# Nanobody mutations against a bacterial two-component system response regulator

Target, the response regulator: MDIKRSLLIIDDEPSITKILEHFLKKDFNVIIKSDGSEGMLWLEEGNHADLIIADLHMPNLSGKEFLKVTKASNLYSEIPIIILSGSDESSERIQCLNLGADDFMVKPFNPMEVHAKINAILRRAKRYS

Starting nanobody, numbered sequentially along the chain: QVQLVESGGGLVQAGGSLRLSCAASGFTVGDRNMAWFRRAPGKEREFVAAIYRIEGFTFYTDSVKGRFTISRDHAKNTVSLQMNSLRPEDTAVYYCATNEFSGTWAYWGQGTRVTVSA

Predicted starting complex, target first:
């Protein structure tokens, strides 16, 4: 029995989320939230995510705060997180990786590269299928 | 049915304090995620603070960190926002909110007005 893995994508830019959903929905259940406070709500409602993609500069709850809280959680700390950013400042990238992000990617991105990075991360994580 | 009623707003001088309260009915405050948002004149509604059900994490927007504290009172079935060291830019209508099943802040109170004079 095939079980599609679930991706939680948190980004307030519709052009970004539409591209990601288009390229990823064939292989994944894609959940889109427009800010970090609603991303956190979705998790708190008992929903499951196999991987999270989060914009660094989200409205209401920043990607760093979201990353910090999820990685400190007994429930969510094992969920892999990719951070997306509009800028490639070394200090931000290093800080996000030190906070526990599994990868950091700069916009604009190649959706096929995002797909490949998701698969690589999920191969390293304990597989569920 | 879910209802949220805010109270405690008013006029206060800069540097002062106010405590907002949100009375919940139709659910127990410990069973849901609760948040405060605010809308300043001419601006979009913005997140202020949240307290989440599981693990009790609290989040604050950067401009209020260290000055505002969100808390729950199970006996009164309320969520509160203690606002200290108020500034004129904190002037807004403050709204209490809670979620449903969609991962959205689905239920909102009517708001309570806070005015901070210089």
């Amino acid at each position: 029995m095939d079980i599609k893995r679930s991706l939680l994508i948190i980004d307030d830019e519709p052009s970004i989320t539409k591209i990601l959903e288009h390229f990823l929905k064939k292989d994944f259940n894609v959940i889109i939230k427009s800010d970090g406070s609603e991303g956190m709500l979705w998790l708190e409602e008992g929903n499951h995510a196999d991987l999270i993609i989060a914009d660094l500069h989200m409205p209401n709850l920043s990607g760093k705060e979201f990353l910090k809280v999820t990685k400190a959680s007994n429930l969510y700390s094992e969920i892999p997180i990719i951070i997306l950013s509009g800028s490639d400042e070394s200090s931000e990238r290093i800080q996000c990786l030190n906070l526990g992000a599994d990868d950091f990617m700069v916009k604009p991105f190649n959706p096929m590269e995002v797909h490949a990075k998701i698969n690589a991360i999920l191969r390293r994580a304990k597989r569920y299928s | 049915q879910v209802q949220l009623v805010e109270s405690g707003g008013g006029l206060v001088q800069a540097g002062g304090s106010l405590r907002l309260s949100c009375a919940a009915s139709g659910f127990t405050v410990g069973d849901r995620n609760m948040a405060w948002f605010r809308r300043a004149p001419g601006k979009e509604r913005e997140f202020v603070a949240a307290i989440y059900r599981i693990e009790g994490f609290t989040f604050y927007t950067d401009s209020v960190k260290g000055r505002f504290t969100i808390s729950r009172d199970h006996a009164k079935n309320t969520v509160s926002l203690q606002m200290n060291s108020l500034r004129p830019e904190d002037t807004a209508v403050y709204y209490c909110a809670t979620n449903e099943f969609s991962g959205t802040w689905a239920y909102w109170g009517q708001g309570t007005r806070v005015t901070v004079s210089a």

All structures and binding effects described here were inferred by computation, and none was measured.

## Trial 1: T104W

T104W, in CDR3, was a predicted loss against the starting design, the initial baseline. The threonine had rested against target E38, and the tryptophan variant could not be placed reliably on the target. A bulky indole may fit poorly beside that helical glutamate.

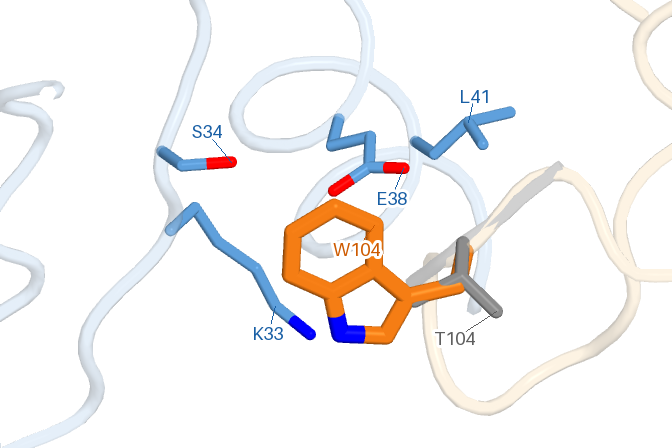
T104W laid onto the baseline pose, with the old side chain gray, the new one orange and target K33, S34, E38 and L41 blue. Here and below, any dashes link polar atoms that lie close in one sampled model; the text goes by what most predictions agree on, which may be fewer bonds.

## Trial 2: Y52R

The calculation disfavored Y52R in CDR2. The tyrosine had packed against target M40, L41 and E44 while hydrogen bonding to the backbone of target S37. No trustworthy pose emerged with arginine, whose flexible, charged side chain is probably a poor substitute for a flat ring on this partly hydrophobic surface.

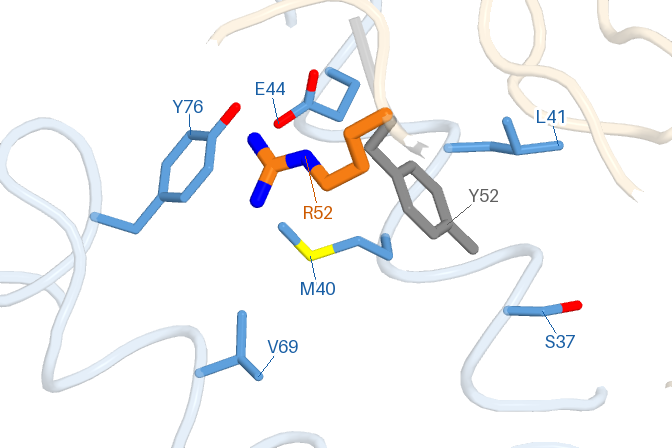
Y52R superimposed on the baseline pose, near target S37, M40, L41 and E44.

## Trial 3: W105F

W105F, in CDR3, underperformed the baseline in silico. The tryptophan had covered target S37, E38 and L41 and formed a hydrogen bond with S37. Phenylalanine is smaller and has no ring NH to donate. Either difference could matter, and the variant's placement was too uncertain to separate them.

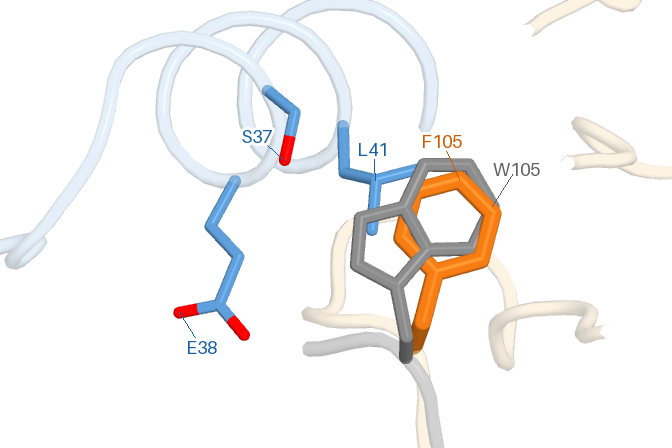
W105F overlaid on the baseline pose, beside target S37, E38 and L41.

## Trial 4: G103L

G103L in CDR3 brought a predicted loss. The glycine had used its backbone to hydrogen bond with target E45, whereas the mutant had no well-defined binding mode. A branched hydrocarbon might crowd this part of the loop or sit badly among the target's charged groups.

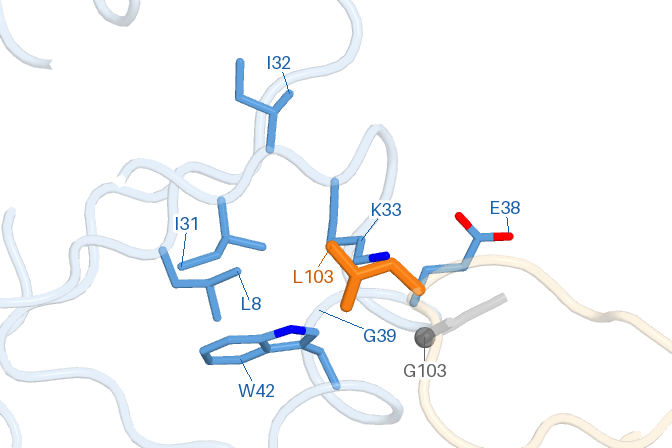
G103L laid onto the baseline pose, with target K33, E38, G39 and W42.

## Trial 5: N99W

N99W, also in CDR3, was disfavored by the calculation. The asparagine had touched target L41 and hydrogen bonded to target E45. The mutant complex was not predicted with confidence, but the large ring plausibly could not fit where the compact amide had made both contacts.

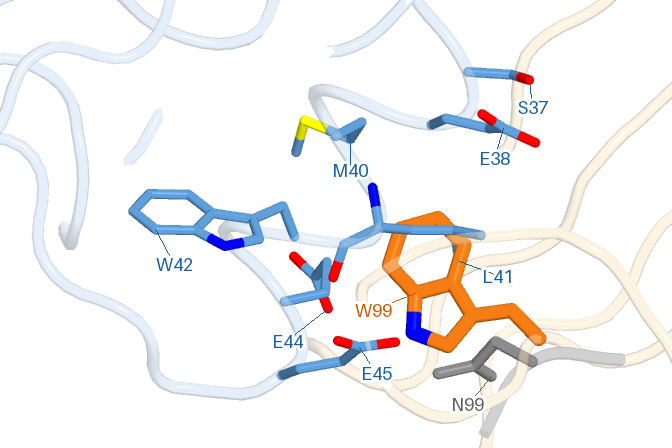
N99W superimposed on the baseline pose, near target L41, W42, E44 and E45.

## Trial 6: N33L

In CDR1, N33L underperformed in silico. Binder N33 had lain against target L41 and E44, and the leucine variant gave no dependable pose. Leucine is only a little larger, so the cost may have come from losing a polar amide next to an acidic stretch of helix.

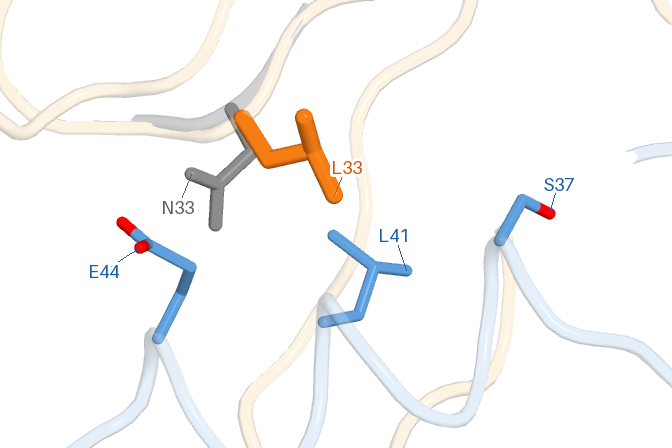
N33L overlaid on the baseline pose, beside target S37, L41 and E44.

## Trial 7: F57V

The CDR2 mutation F57V was a predicted loss, leaving the starting design as the baseline. The phenyl ring had contacted target V69 and S73. The model could not settle on a complex with valine, which is hydrophobic too but perhaps too short to reach that surface.

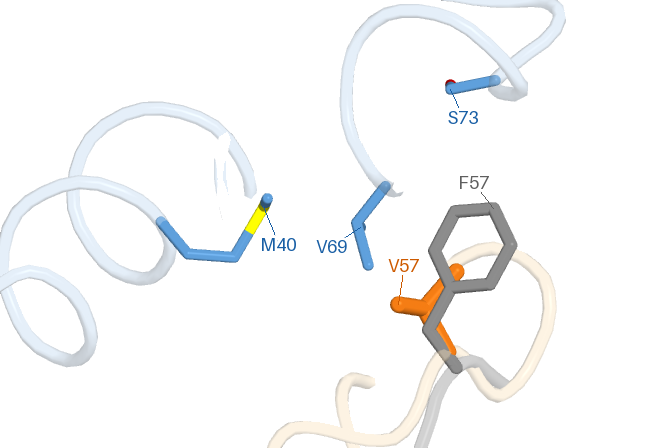
F57V with target M40, V69 and S73.

## Trial 8: F57L

F57L produced a large predicted gain and became the baseline. Where phenylalanine had met target V69 and S73, leucine packed against V69 and Y76. Nearby, binder E55 gained packing on target N74 and L75, although binder K65 also came close to the like charge of target K68. Leucine reaches farther than valine and is more adaptable than a phenyl ring, which may have let CDR2 sit more snugly against the target loop.

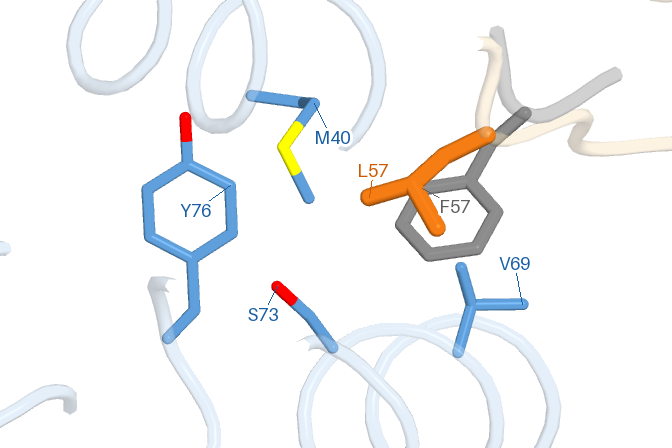
F57L among target M40, V69, S73 and Y76.

## Trial 9: L57Q

Against the new baseline, L57Q was disfavored by the calculation, so leucine stayed. Glutamine still touched target V69 and added a hydrogen bond to its backbone, but packed on target S73 in place of Y76. The extra bond apparently did not make up for the nonpolar packing that leucine supplied.

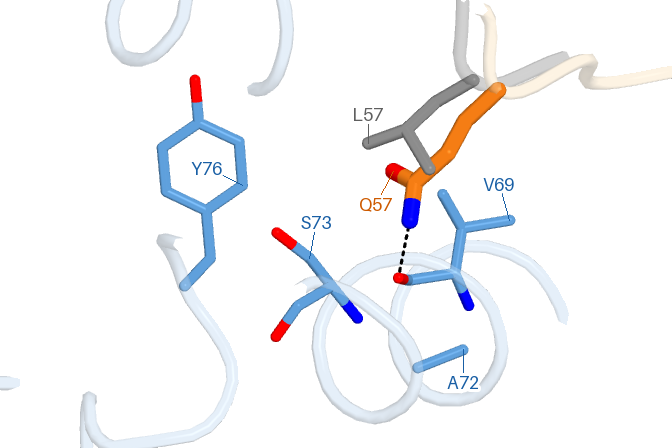
L57Q beside target V69, A72, S73 and Y76.

## Trial 10: G103D

G103D in CDR3 outperformed the baseline in silico by a wide margin and was carried forward with F57L. In the preceding model, the glycine backbone had hydrogen bonded to target K33 and E45. Aspartate instead formed a salt bridge with target K33 and packed against both that lysine and target W42.

Elsewhere, binder Y60 gained a backbone hydrogen bond to target E65, and binder S102 lost one to target E45. A short polar side chain seems to suit the lysine's surroundings in a way that leucine did not.

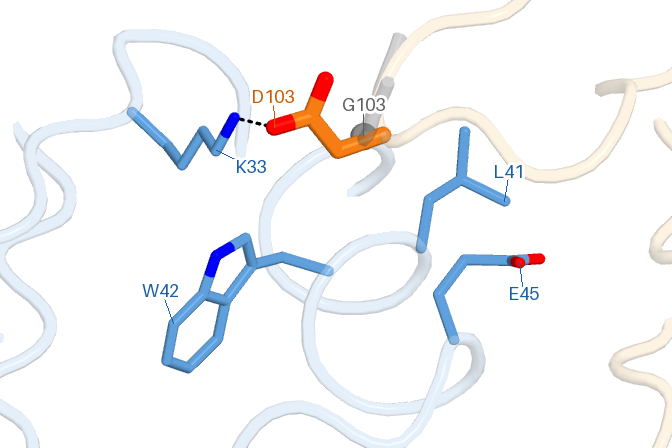
G103D with target K33, L41, W42 and E45.

## Trial 11: N99R

N99R caused a large predicted loss. Arginine might have been expected to pair with target E45, the asparagine's hydrogen-bond partner, yet no reliable complex emerged. Taken with the tryptophan result, this suggests that the CDR3 site against target L41 has little room for a bigger residue, even one of complementary charge.

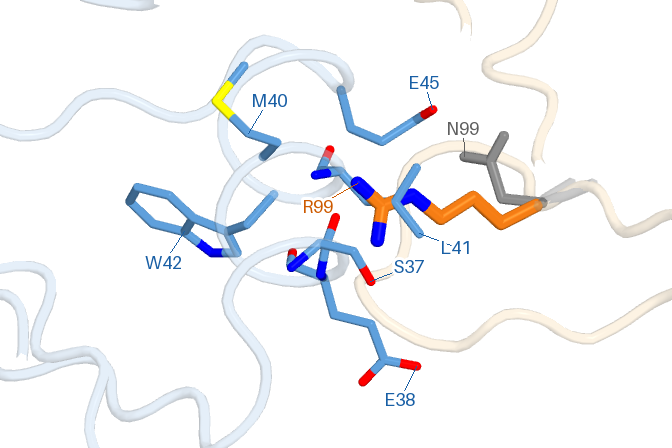
N99R laid onto the baseline pose, near target E38, L41, W42 and E45.

## Trial 12: N33D

The calculation strongly disfavored N33D, and the variant's position on the target was uncertain. The CDR1 asparagine had packed on target L41 and E44. Aspartate has nearly the same shape, but replaces a hydrogen-bond donor with a negative charge near target E44 and E45, making repulsion a likely cause.

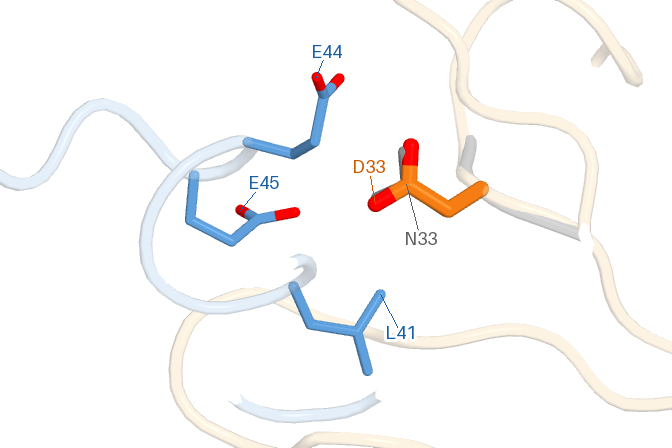
N33D superimposed on the baseline pose, beside target L41, E44 and E45.

## Trial 13: T58W

T58W, in CDR2, underperformed severely in silico. The threonine had only grazed target E65 and V69, and the mutant yielded no convincing pose, so the contacts do not explain a loss this large. An effect on the nanobody's local conformation is one possibility.

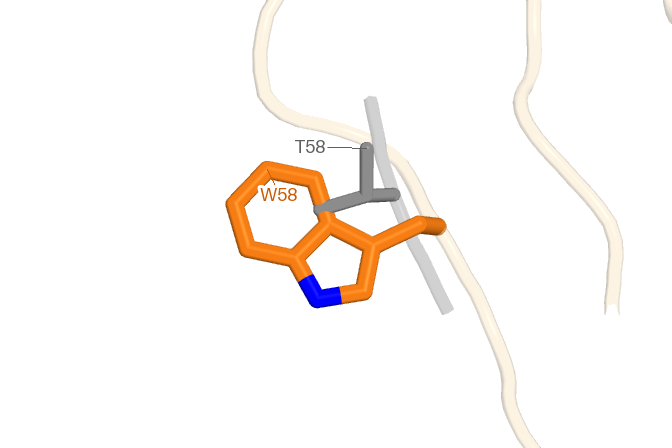
T58W, with no target residue near enough to be drawn.

## Trial 14: D103S

D103S was essentially neutral in the calculation, and the baseline kept aspartate. Serine replaced the salt bridge to target K33 with a hydrogen bond and packed on target L41 and W42, while binder F59 picked up target F66. The negative charge therefore looked dispensable. What serine and aspartate share, and glycine and leucine lack, is a small polar side chain able to engage the lysine.

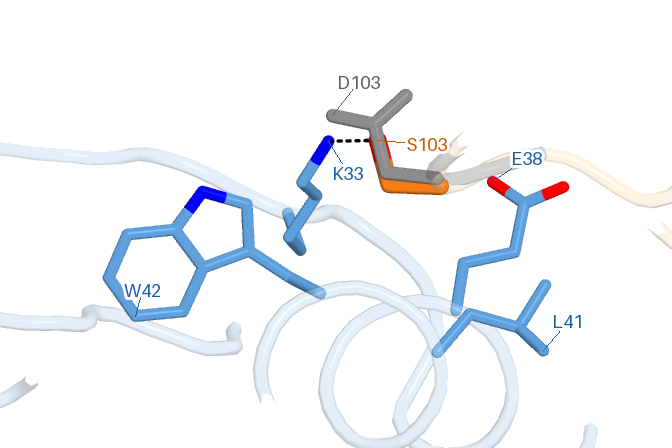
D103S among target K33, E38, L41 and W42.

## Trial 15: Y52N

A large predicted loss followed Y52N in CDR2, and the complex could not be modelled with confidence. Asparagine can hydrogen bond, but is probably too short to reach the backbone of target S37 while covering target M40, L41 and E44 as tyrosine had. Like the arginine variant, it pointed to the value of the aromatic ring.

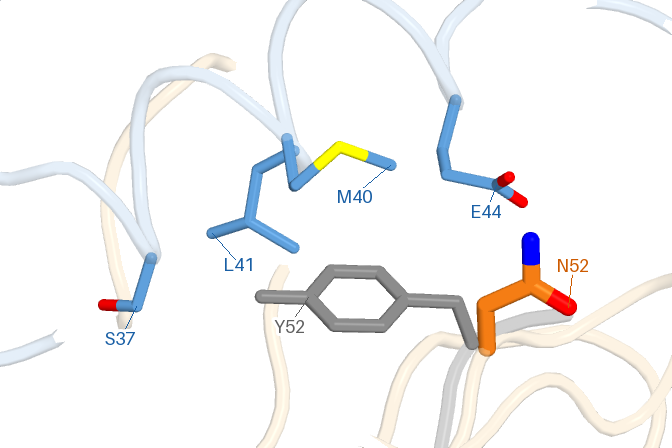
Y52N overlaid on the baseline pose, with target S37, M40, L41 and E44.

## Trial 16: F59A

F59A, in CDR2, was favored by the calculation and joined the baseline. Phenylalanine had packed on target M40, L61 and V69, and alanine retained only L61. However, binder T61 gained a hydrogen bond to the backbone of target N60, and binder D62 gained one to target S62. Binder L57 also exchanged target Y76 for A72. Removing the ring may have allowed the adjoining framework to settle against the target loop, outweighing the lost packing.

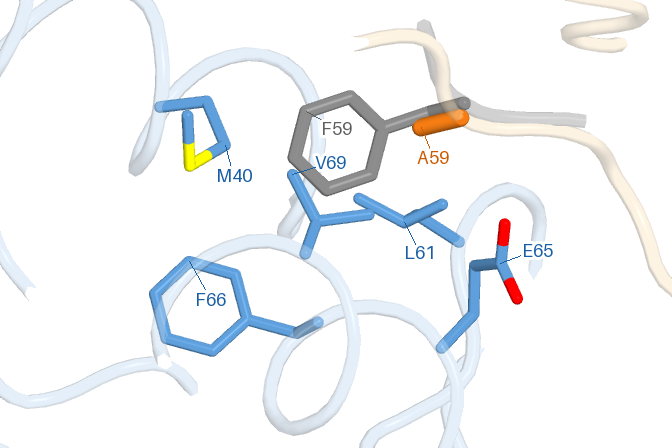
F59A beside target M40, L61, E65, F66 and V69.

## Trial 17: I54L

I54L in CDR2 made no appreciable difference in silico and was not adopted. Both isomers packed against target E44 and L75 and made a backbone hydrogen bond to E44. The position of the side-chain branch seemed to matter little here.

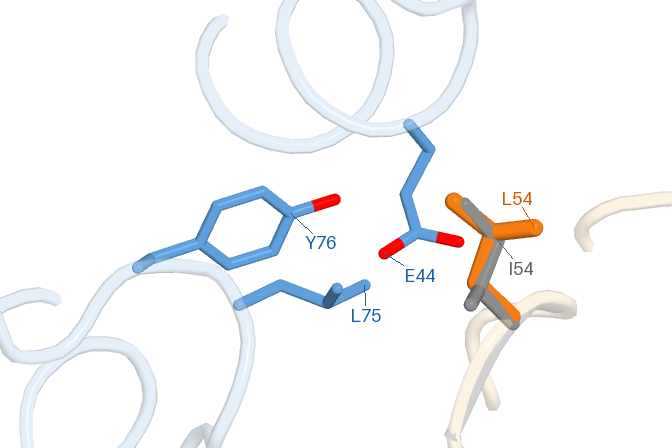
I54L with target E44, L75 and Y76.

## F57L+F59A+G103D

The best design overall was F57L+F59A+G103D, a large predicted gain over the start, with a confidently modelled interface.

Its sequence: QVQLVESGGGLVQAGGSLRLSCAASGFTVGDRNMAWFRRAPGKEREFVAAIYRIEGLTAYTDSVKGRFTISRDHAKNTVSLQMNSLRPEDTAVYYCATNEFSDTWAYWGQGTRVTVSA

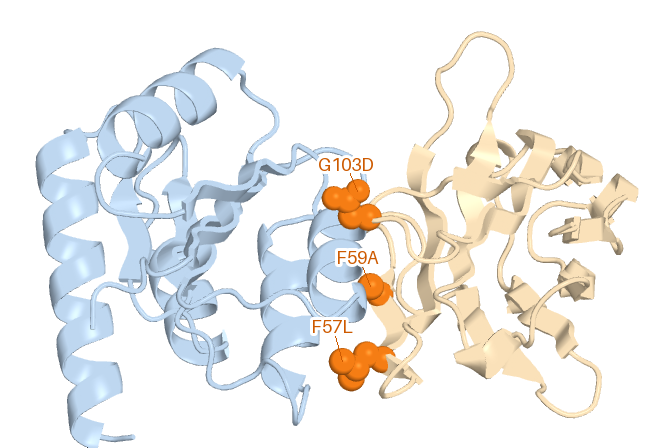
The whole complex, with the target pale blue, the nanobody pale orange and the side chains of F57L+F59A+G103D as orange spheres.

## What the predictions favor against this target

The modelled interface centered on the target's helical stretch from S37 to E45. There the predictions favored large aromatics that can also hydrogen bond, binder Y52 and W105, both packed against target L41. Beside them they favored compact neutral amides, binder N33 and N99, which both hydrogen bonded to target E45 in the final model. At binder position 103, a small polar residue facing target K33 and W42 did best, with aspartate and serine about equal.

Toward target L61, V69 and L75, the preference was for aliphatic side chains of suitable size: leucine at binder position 57, alanine over phenylalanine at 59, and either isoleucine or leucine at 54. Binder F47, R53, E55 and the framework residues Y60, T61, D62 and K65 added further contacts, though their preferences were not tested.

The predictions argued against bulky replacements at binder positions 58, 99, 103 and 104, against removing the ring at 52 or shrinking it at 105, and against valine or glutamine at 57. At binder position 33 they disfavored leucine and, strongly, a negative charge facing the target's glutamates.